# Substitutions in an antibody Fv modelled against a cyanobacterial ferredoxin

The target was a ferredoxin from Cyanobacteriota, possibly a single domain of the protein. Its site combined helical surface with neighbouring loops and presented charged side chains, hydrophobic patches and exposed backbone.

Target sequence: MSGISHHLLLCATASKAKCCDPTVGAASWDRLKQLVKQLGLEDPGRAAGIVLRSKADCLRICERGPVLLIWPDGCWYGEVTPERLEPILRQHVIAGEPIEEWLIQRTPMRCNQATAN

Starting Fv: VH: EVQLQESGPSLVKPSQTLSLTCSVTGDSSSNQRWSWIRKFPGNKLEYMGYIKSSTNIYYHPSLKSRISITRDTSKNQHYLQLSSVTTEDTATYYCANETQGYWGEGTLVTVSA VL: DIVLTQSPATLSVTPGDSVSLSCRASQSANEEVHWYQQKSHESPRLLIKYASFRSSGIPSRFSGSGSGTDFTLSINSVETEDFGMYFCQQVQYLPLTFGGGTKLEIK

A model of the two together, with the target as the first chain:
């Protein structure tokens, strides 16, 4: 199994529509599925590692939805409509350059990895 | 700003082991992929392999029987060993984190009797 | 292994010309192709990453395009400092591979 480069968690399942209209969340989830396939991000042979995606009921950020968390980067995007997904995937996930304008929060990993063998 | 510098002998005899050190200075994040790449006479580049951790190492299949890439995190160095060299291993050797655009200056290693 | 074929092998131009350098992959590399410049006695310099993203500090006259098997590096209005070797690299599948290079030289 190739390594994992990123895990995308999208607040898109609407048992309660706290962060956004459930139809927008569903559309964004459908667009995300389409894009990761189109861009080859789930290909097991991808040298940079595969991209995982999960649909979540609630990520506890109850505003500016749909909300997307990119792990392990700890970058939270707001207002992630279908139109925002492709730029986020191409610029952040693939090219490694977060779109600062669309970030609502950062929660970087606290575990220190620099000196351990 | 991250800086990389290769060091090691410039002349190696056939059948010996080529050993190079890459020293990394400046700010760098953990979990980086540290690569060895060589450029043959005639401008042909070959990706030799990388190390990310003691359990995440890759070697080019054509080199797999002869190559070792290791790392000393306390010294912030990584190492290339290539055994049983021939004159066809004469090249400029680079260490790199090529996805972030960091390359060492390169070191020419000549394999000659 | 993905073989990258760069053309032309040599491109002779006058400063101010606009040029395009080709990189063709033997099988799809999606958008996972980088472009490097290497001048005499220097290490490679990353110009374009992931087919189209300009690396930090790279002048806007450099641009990249393409996906799948056909990739292009464009230089709009070549400057004297741009002469040298240009290499593409695919990073989609191991082993990572480089093209044979295009030499950009003064006419």
């Amino acid at each position: 199994m190739s390594g994992i480069s990123h895990h995308l968690l999208l607040c898109a399942t609407a048992s309660k529509a706290k962060c956004c209209d459930p139809t927008v969340g569903a559309a964004s989830w459908d667009r995300l599925k389409q894009l990761v396939k189109q861009l080859g991000l789930e290909d097991p042979g991808r040298a940079a590692g595969i991209v995982l995606r999960s649909k979540a009921d609630c990520l506890r950020i109850c505003e500016r939805g749909p909300v997307l968390l990119i792990w392990p980067d700890g970058c939270w995007y707001g207002e992630v409509t279908p139109e925002r997904l492709e730029p986020i995937l191409r610029q952040h996930v693939i090219a490694g350059e977060p779109i600062e304008e669309w970030l609502i929060q950062r929660t970087p990993m606290r575990c220190n990895q620099a000196t351990a063998n | 700003e991250v800086q990389l510098q290769e060091s090691g002998p410039s002349l190696v005899k056939p059948s010996q082991t080529l050993s190079l050190t890459c020293s990394v200075t400046g700010d760098s994040s953990s979990n980086q992929r540290w690569s060895w790449i060589r450029k043959f006479p005639g401008n042909k580049l070959e990706y030799m392999g990388y190390i990310k951790s003691s359990t995440n190492i890759y070697y080019h299949p054509s080199l797999k029987s002869r190559i070792s890439i290791t790392r000393d995190t306390s010294k912030n160095q990584h190492y290339l060993q290539l055994s049983s060299v021939t004159t066809e291993d004469t090249a400029t050797y680079y260490c790199a984190n090529e996805t972030q655009g960091y390359w060492g200056e390169g070191t020419l290693v000549t394999v000659s009797a | 292994d993905i073989v990258l074929t760069q053309s032309p092998a040599t491109l002779s131009v006058t400063p101010g010309d606009s040029v395009s350098l080709s990189c063709r992959a033997s099988q799809s590399a999606n958008e996972e192709v980088h472009w490097y410049q290497q001048k005499s006695h220097e290490s490679p310099r990353l110009l374009i990453k992931y087919a189209s993203f300009r690396s930090s500090g790279i002048p806007s006259r450099f641009s990249g395009s393409g996906s799948g098997t056909d990739f292009t590096l464009s230089i709009n209005s070549v400057e004297t400092e741009d002469f040298g070797m240009y290499f593409c690299q695919q990073v989609q599948y191991l082993p990572l591979t480089f093209g044979g290079g295009t030499k950009l030289e003064i006419k």

All structures and outcomes were computed, with each effect inferred by comparing predicted interfaces rather than measured. Binder residues are labelled HC (heavy chain) or LC (light chain) and numbered sequentially along each chain. Each trial was compared with the parent, the best design up to that point.

## Trial 1. LC Q92F

LC Q92, in CDR-L3, formed a backbone-to-backbone hydrogen bond with target A47. When Q92F was introduced, the predicted verdict for binding was little change. The phenylalanine kept that bond, which needs no particular side chain, and packed against target G40 and R46. This added contact brought no evident benefit, and the parent was retained.

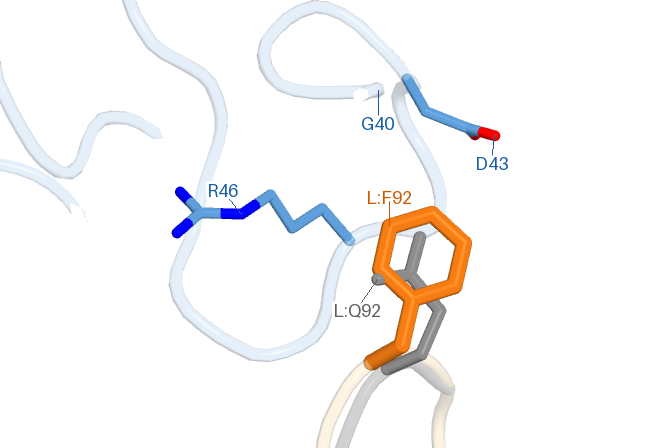
LC Q92F beside target G40, D43 and R46, with the old side chain gray, the new one orange and target residues blue. Only one of the repeated predictions is pictured each time, with dashes for its possible hydrogen bonds; only those that persist from model to model count as bonds in the text.

## Trial 2. HC S30G

HC S30, in CDR-H1, had no persistent contact with the target. Following S30G, predicted binding was essentially unaltered. The glycine made no stable contact either, so the serine hydroxyl probably contributed little. The substitution was not kept.

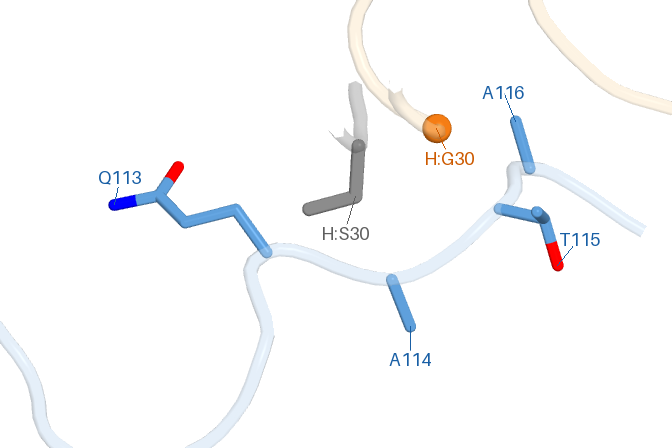
HC S30G with target Q113, A114, T115 and A116.

## Trial 3. LC Y50H

LC Y50, in CDR-L2, lay against the helical target residues I94 and A95. With Y50H, the expected affinity was lowered relative to the parent. The model could not place the complex reliably, so new contacts could not be assigned. A smaller, more polar ring may have covered this hydrophobic patch less well. Tyrosine was retained.

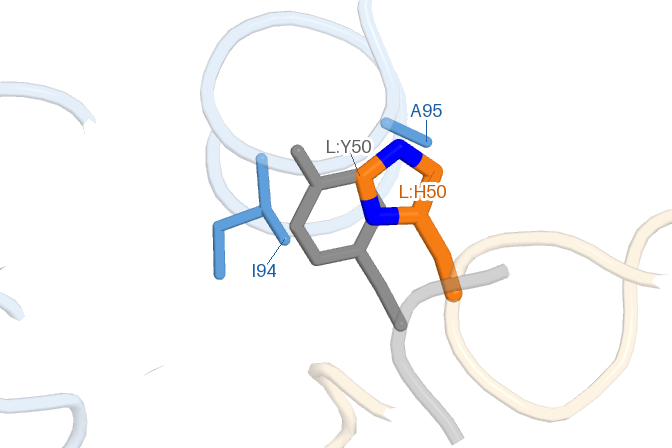
LC Y50H with target I94 and A95.

## Trial 4. LC V91S

LC V91, in CDR-L3, only grazed target A47. On this prediction, V91S made binding much weaker. No dependable pose emerged, and so slight an original contact did not explain the loss. The valine may have supported the shape of the loop, and it stayed in place.

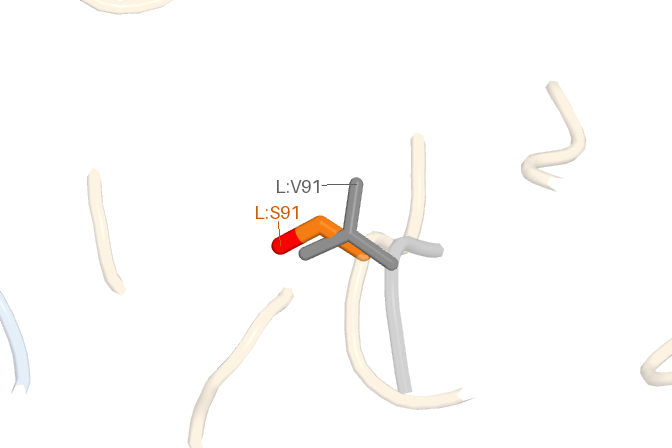
LC V91S, with no target residue close enough to be drawn.

## Trial 5. LC N30E/Q92W

LC N30, in CDR-L1, brushed target L39 and G40, while LC Q92 bonded through its backbone to target A47. In short, N30E/Q92W was predicted to bind far worse. The binding mode became uncertain. Glutamate might have been repelled by target D43, or tryptophan might have been too bulky, but their effects could not be separated. Both were discarded.

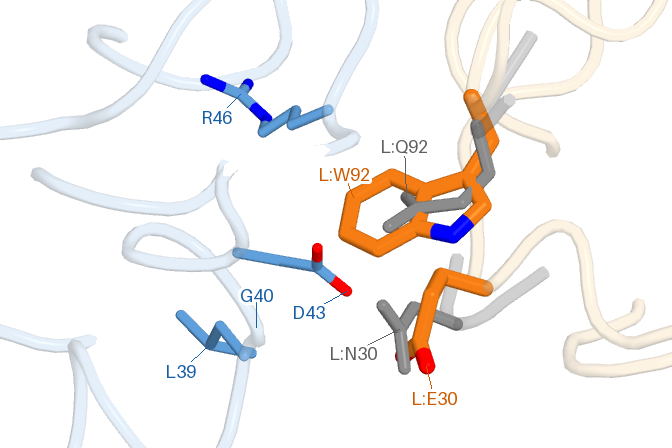
LC N30E/Q92W with target L39, G40, D43 and R46.

## Trial 6. HC S30Y and LC Y50E

HC S30 lacked a stable target contact, whereas LC Y50 packed against target I94 and A95. Introduced together, HC S30Y and LC Y50E were a large setback for predicted binding. The complex again had no reliable geometry. A carboxylate would poorly suit the hydrophobic patch, in keeping with trial 3, although the HC substitution could also have contributed. The parent stood.

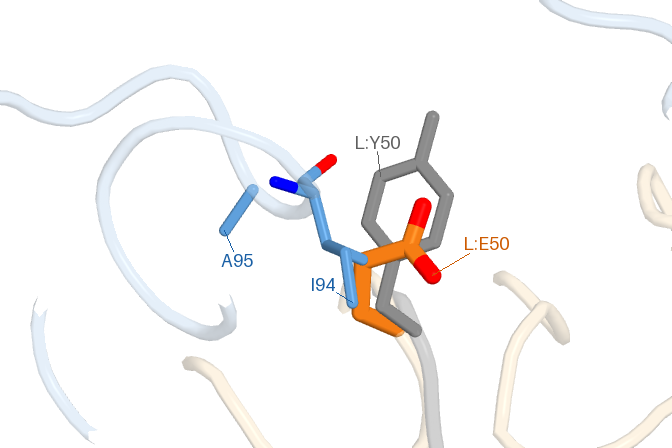
LC Y50E with target I94 and A95.

## Trial 7. LC F53K

LC F53, in CDR-L2, rested on target R90, Q91 and A95. When F53K was introduced, the computed verdict for binding was improvement. The lysine only skimmed target A95 and E97, but the pose shifted. LC Y50 and LC Q92 gained hydrogen bonds to the backbone of target I94 and L39, respectively, and LC E32 packed against target I94 while losing its salt bridge with target R46.

The gain probably arose because removing the rigid ring let the Fv settle differently. A positive charge near the acidic target E97 may also have helped. This variant became the parent.

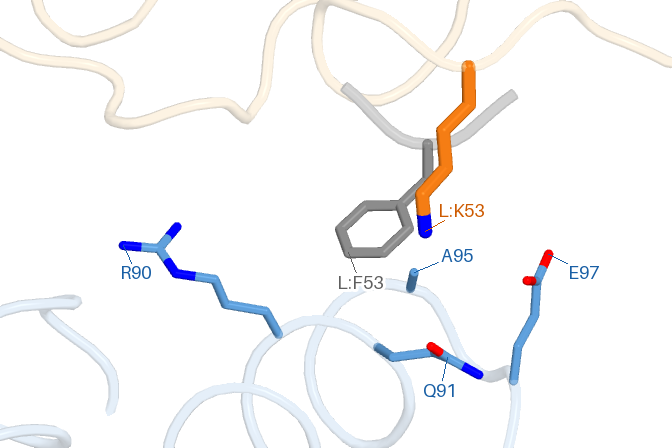
LC F53K with target R90, Q91, A95 and E97.

## Trial 8. LC N30Y/K49R

In the shifted pose, LC N30 hydrogen-bonded to the backbone of target L39. The framework residue LC K49, initially paired with target E97, no longer had a stable contact. Following N30Y/K49R, predicted binding was enhanced.

LC Y30 covered target L39 and G40 and hydrogen-bonded to target D43. LC R49 formed a salt bridge with target E97 and a hydrogen bond to the backbone of target A95, as its long side chain and multiple donors allow. LC Q92 exchanged its bond to target L39 for packing on target R46, while LC E32 and LC Y93 lost packing on target I94 and R46, respectively. Either substitution could have driven the gain, and both were carried forward.

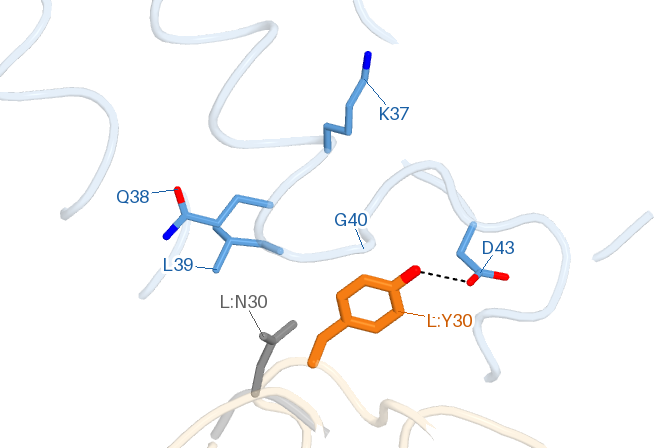
LC N30Y with target K37, Q38, L39, G40 and D43.

## Trial 9. LC R49L/Y93T

LC R49 engaged target A95 and E97, and LC Y93, in CDR-L3, packed against target D43 and G45 and hydrogen-bonded to the former. With R49L/Y93T, the modelled affinity was lowered. Leucine held no stable contact, threonine only grazed target G45 and A47, and LC K53 lost its packing on target A95. Losing polar anchors in separate parts of the site probably accounted for the decline, in unknown shares. Neither substitution was kept.

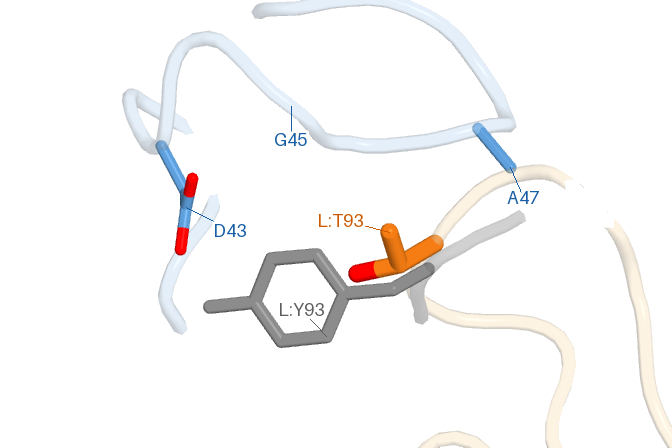
LC Y93T with target D43, G45 and A47.

## Trial 10. LC Y93W

LC Y93 lay on target D43 and G45 and formed a hydrogen bond with the aspartate. On this prediction, Y93W made binding much weaker. Tryptophan preserved the packing but not the hydrogen bond, and LC Q92 left target R46 and bonded to the backbone of target G40. The position appeared to need a well-placed hydroxyl, and the larger ring may also have disturbed the loop. Tyrosine was retained.

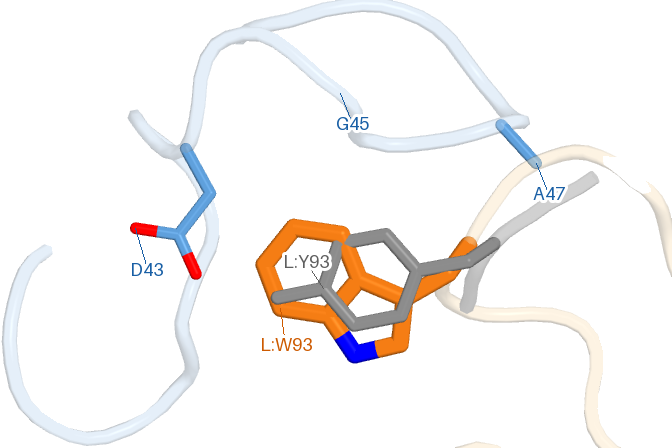
LC Y93W with target D43, G45 and A47.

## Trial 11. LC Y30K

LC Y30 covered target L39 and G40 and hydrogen-bonded to target D43. In brief, Y30K gave worse predicted binding. Lysine packed only on target L39 and formed no salt bridge with the nearby aspartate. CDR-L3 gained hydrogen bonds to the backbone of target G40 and G45 but lost packing on target G45 and R46. A flexible chain was probably a poor replacement for the broad ring, and the parent stood.

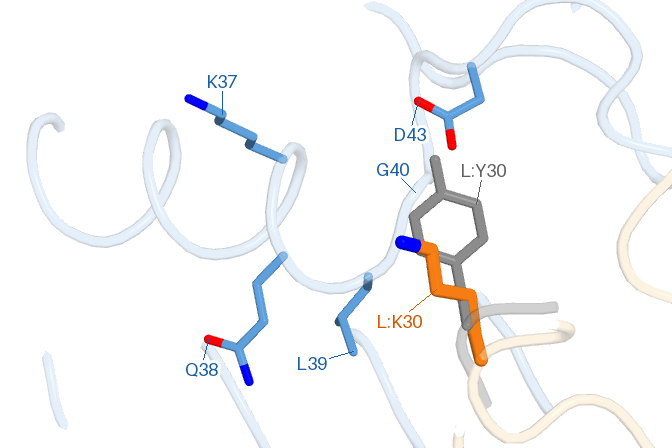
LC Y30K with target K37, Q38, L39, G40 and D43.

## Trial 12. LC Y50M

LC Y50 packed against target I94 and A95 and, since trial 7, had also hydrogen-bonded to the backbone of the isoleucine. Introduced into this parent, Y50M was a major setback for predicted binding. Methionine kept only the packing on target I94, and LC Y30 lost its bond to target D43. Hydrophobicity alone seemed insufficient, and the substitution was dropped.

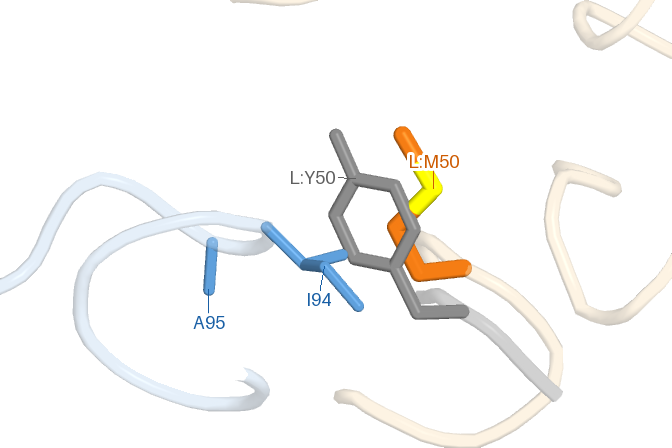
LC Y50M with target I94 and A95.

## Trial 13. LC Y50L

LC Y50 again began with its ring on target I94 and A95 and its hydrogen bond intact. When Y50L was introduced, the computed verdict for binding was impairment. Leucine preserved the packing on both residues, perhaps explaining a milder loss than with methionine, but it could not supply the hydrogen bond. LC Q92 also lost its packing on target R46. Tyrosine, which apparently met both the packing and polar needs, was retained.

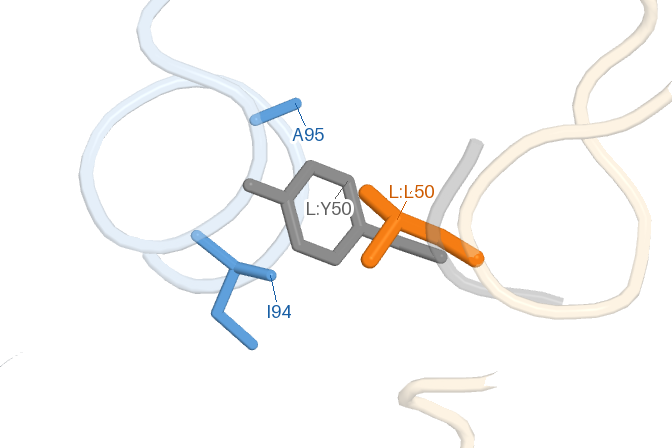
LC Y50L with target I94 and A95.

## Trial 14. LC Y30V/R49Y

LC Y30 contacted target L39, G40 and D43, while LC R49 engaged target A95 and E97. Following Y30V/R49Y, predicted binding was sharply reduced. Valine reached only target L39, and the new tyrosine offered just a neutral hydrogen bond to target E97. LC Q92 lost its packing on target R46, and fresh contacts from LC E32, Q92 and L94 did not compensate. Reduced coverage and the missing charge may both have mattered. The pair was discarded.

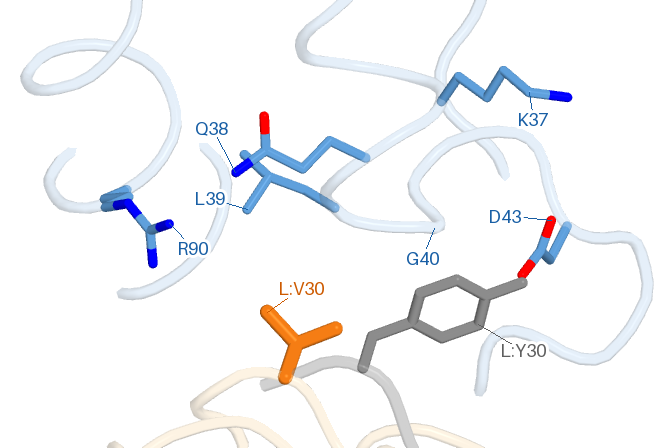
LC Y30V with target K37, Q38, L39, G40, D43 and R90.

## Trial 15. LC Q92F

LC Q92 now packed against target R46 as well as bonding to the backbone of target A47. With Q92F, the expected affinity was raised relative to the parent. Phenylalanine kept the backbone bond and packed against target G40, D43 and R46.

The same substitution had been neutral in trial 1, where it did not pack on target D43. The intervening pose shift, or the presence of LC Y30, may have seated the ring more fully against the target loop. This variant became the parent.

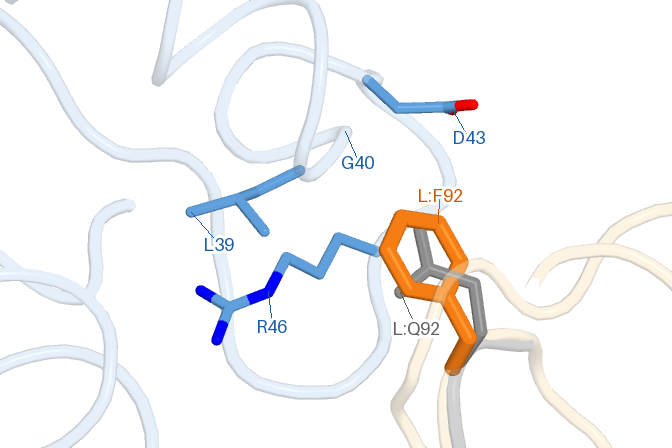
LC Q92F with target L39, G40, D43 and R46.

## Trial 16. LC Y30A

In this parent, LC Y30 packed against target L39 and G40 but no longer hydrogen-bonded to target D43. On this prediction, Y30A made binding much weaker. Alanine made only glancing contact with target L39, and the pose shifted. The ring itself therefore seemed to steady the complex, plausibly because glycine leaves the backbone open to a flat side chain. Tyrosine was retained.

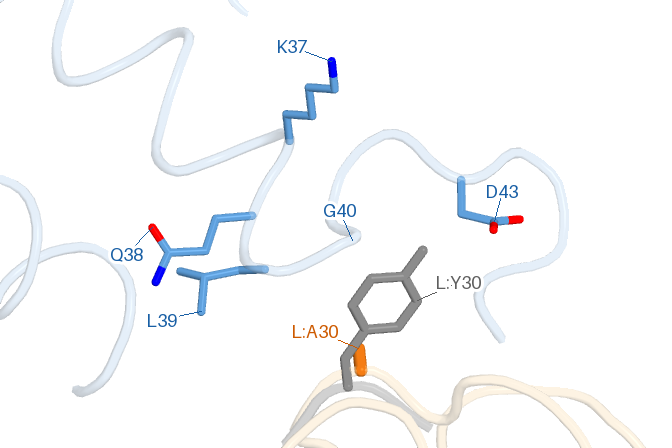
LC Y30A with target K37, Q38, L39, G40 and D43.

## Trial 17. HC T99N and LC R49K

HC T99, in CDR-H3, had no persistent target contact, whereas LC R49 paired with target E97 and bonded to the backbone of target A95. In short, HC T99N with LC R49K left predicted binding about the same. Asparagine made no stable contact, and lysine kept the salt bridge without the backbone bond. This suggested that the charge mattered more than the extra bond. The parent was retained.

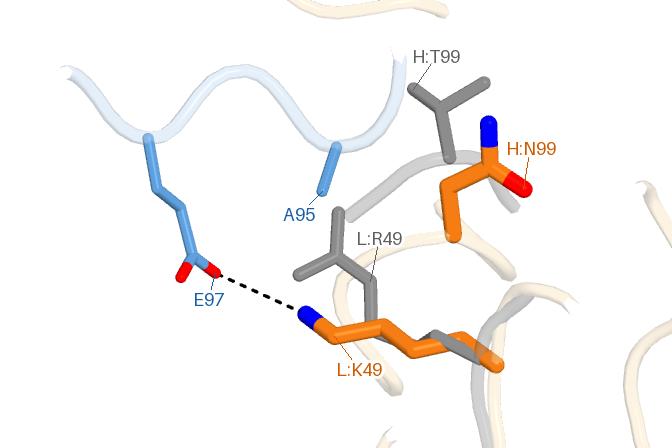
LC R49K and HC T99N with target A95 and E97.

## Final design and preferences of the target

The best design carried LC N30Y/K49R/F53K/Q92F. Its modelled interface was confident, and its predicted binding was far better than that of the starting Fv.

Final Fv: VH: EVQLQESGPSLVKPSQTLSLTCSVTGDSSSNQRWSWIRKFPGNKLEYMGYIKSSTNIYYHPSLKSRISITRDTSKNQHYLQLSSVTTEDTATYYCANETQGYWGEGTLVTVSA VL: DIVLTQSPATLSVTPGDSVSLSCRASQSAYEEVHWYQQKSHESPRLLIRYASKRSSGIPSRFSGSGSGTDFTLSINSVETEDFGMYFCQQVFYLPLTFGGGTKLEIK

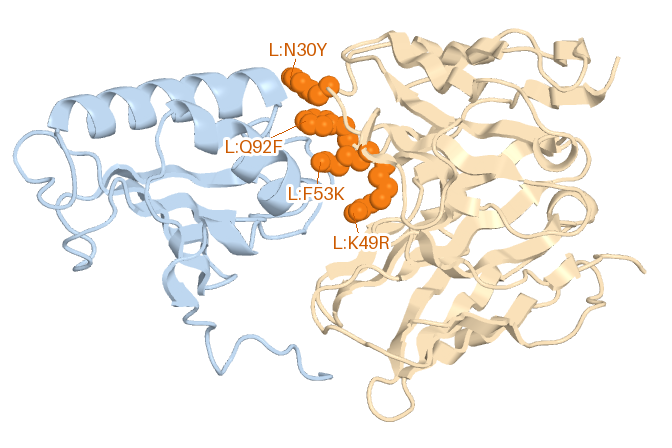
The final complex, with the target pale blue, the binder pale orange and side chains that differ from the start as orange spheres.

The predictions favored an interface carried by the LC. Around target L39 to A47, they favored tyrosine at LC 30 for coverage, phenylalanine at LC 92 in the later background, and tyrosine at LC 93 for its hydrogen bond to target D43. At target I94 and A95, they favored tyrosine at LC 50, which combined packing with a backbone hydrogen bond. Near target E97, arginine or lysine suited LC 49, and lysine was preferred to phenylalanine at LC 53. LC E31 and E32 formed salt bridges with target R90 and R46, respectively, and LC L94 packed on target A47, although these positions were never varied.

The predictions argued against replacing the tyrosines at LC 30, 50 or 93, even with another aromatic at the latter two, and against serine at LC 91. Uncharged residues at LC 49 also appeared unfavorable, though they were tested only alongside other substitutions.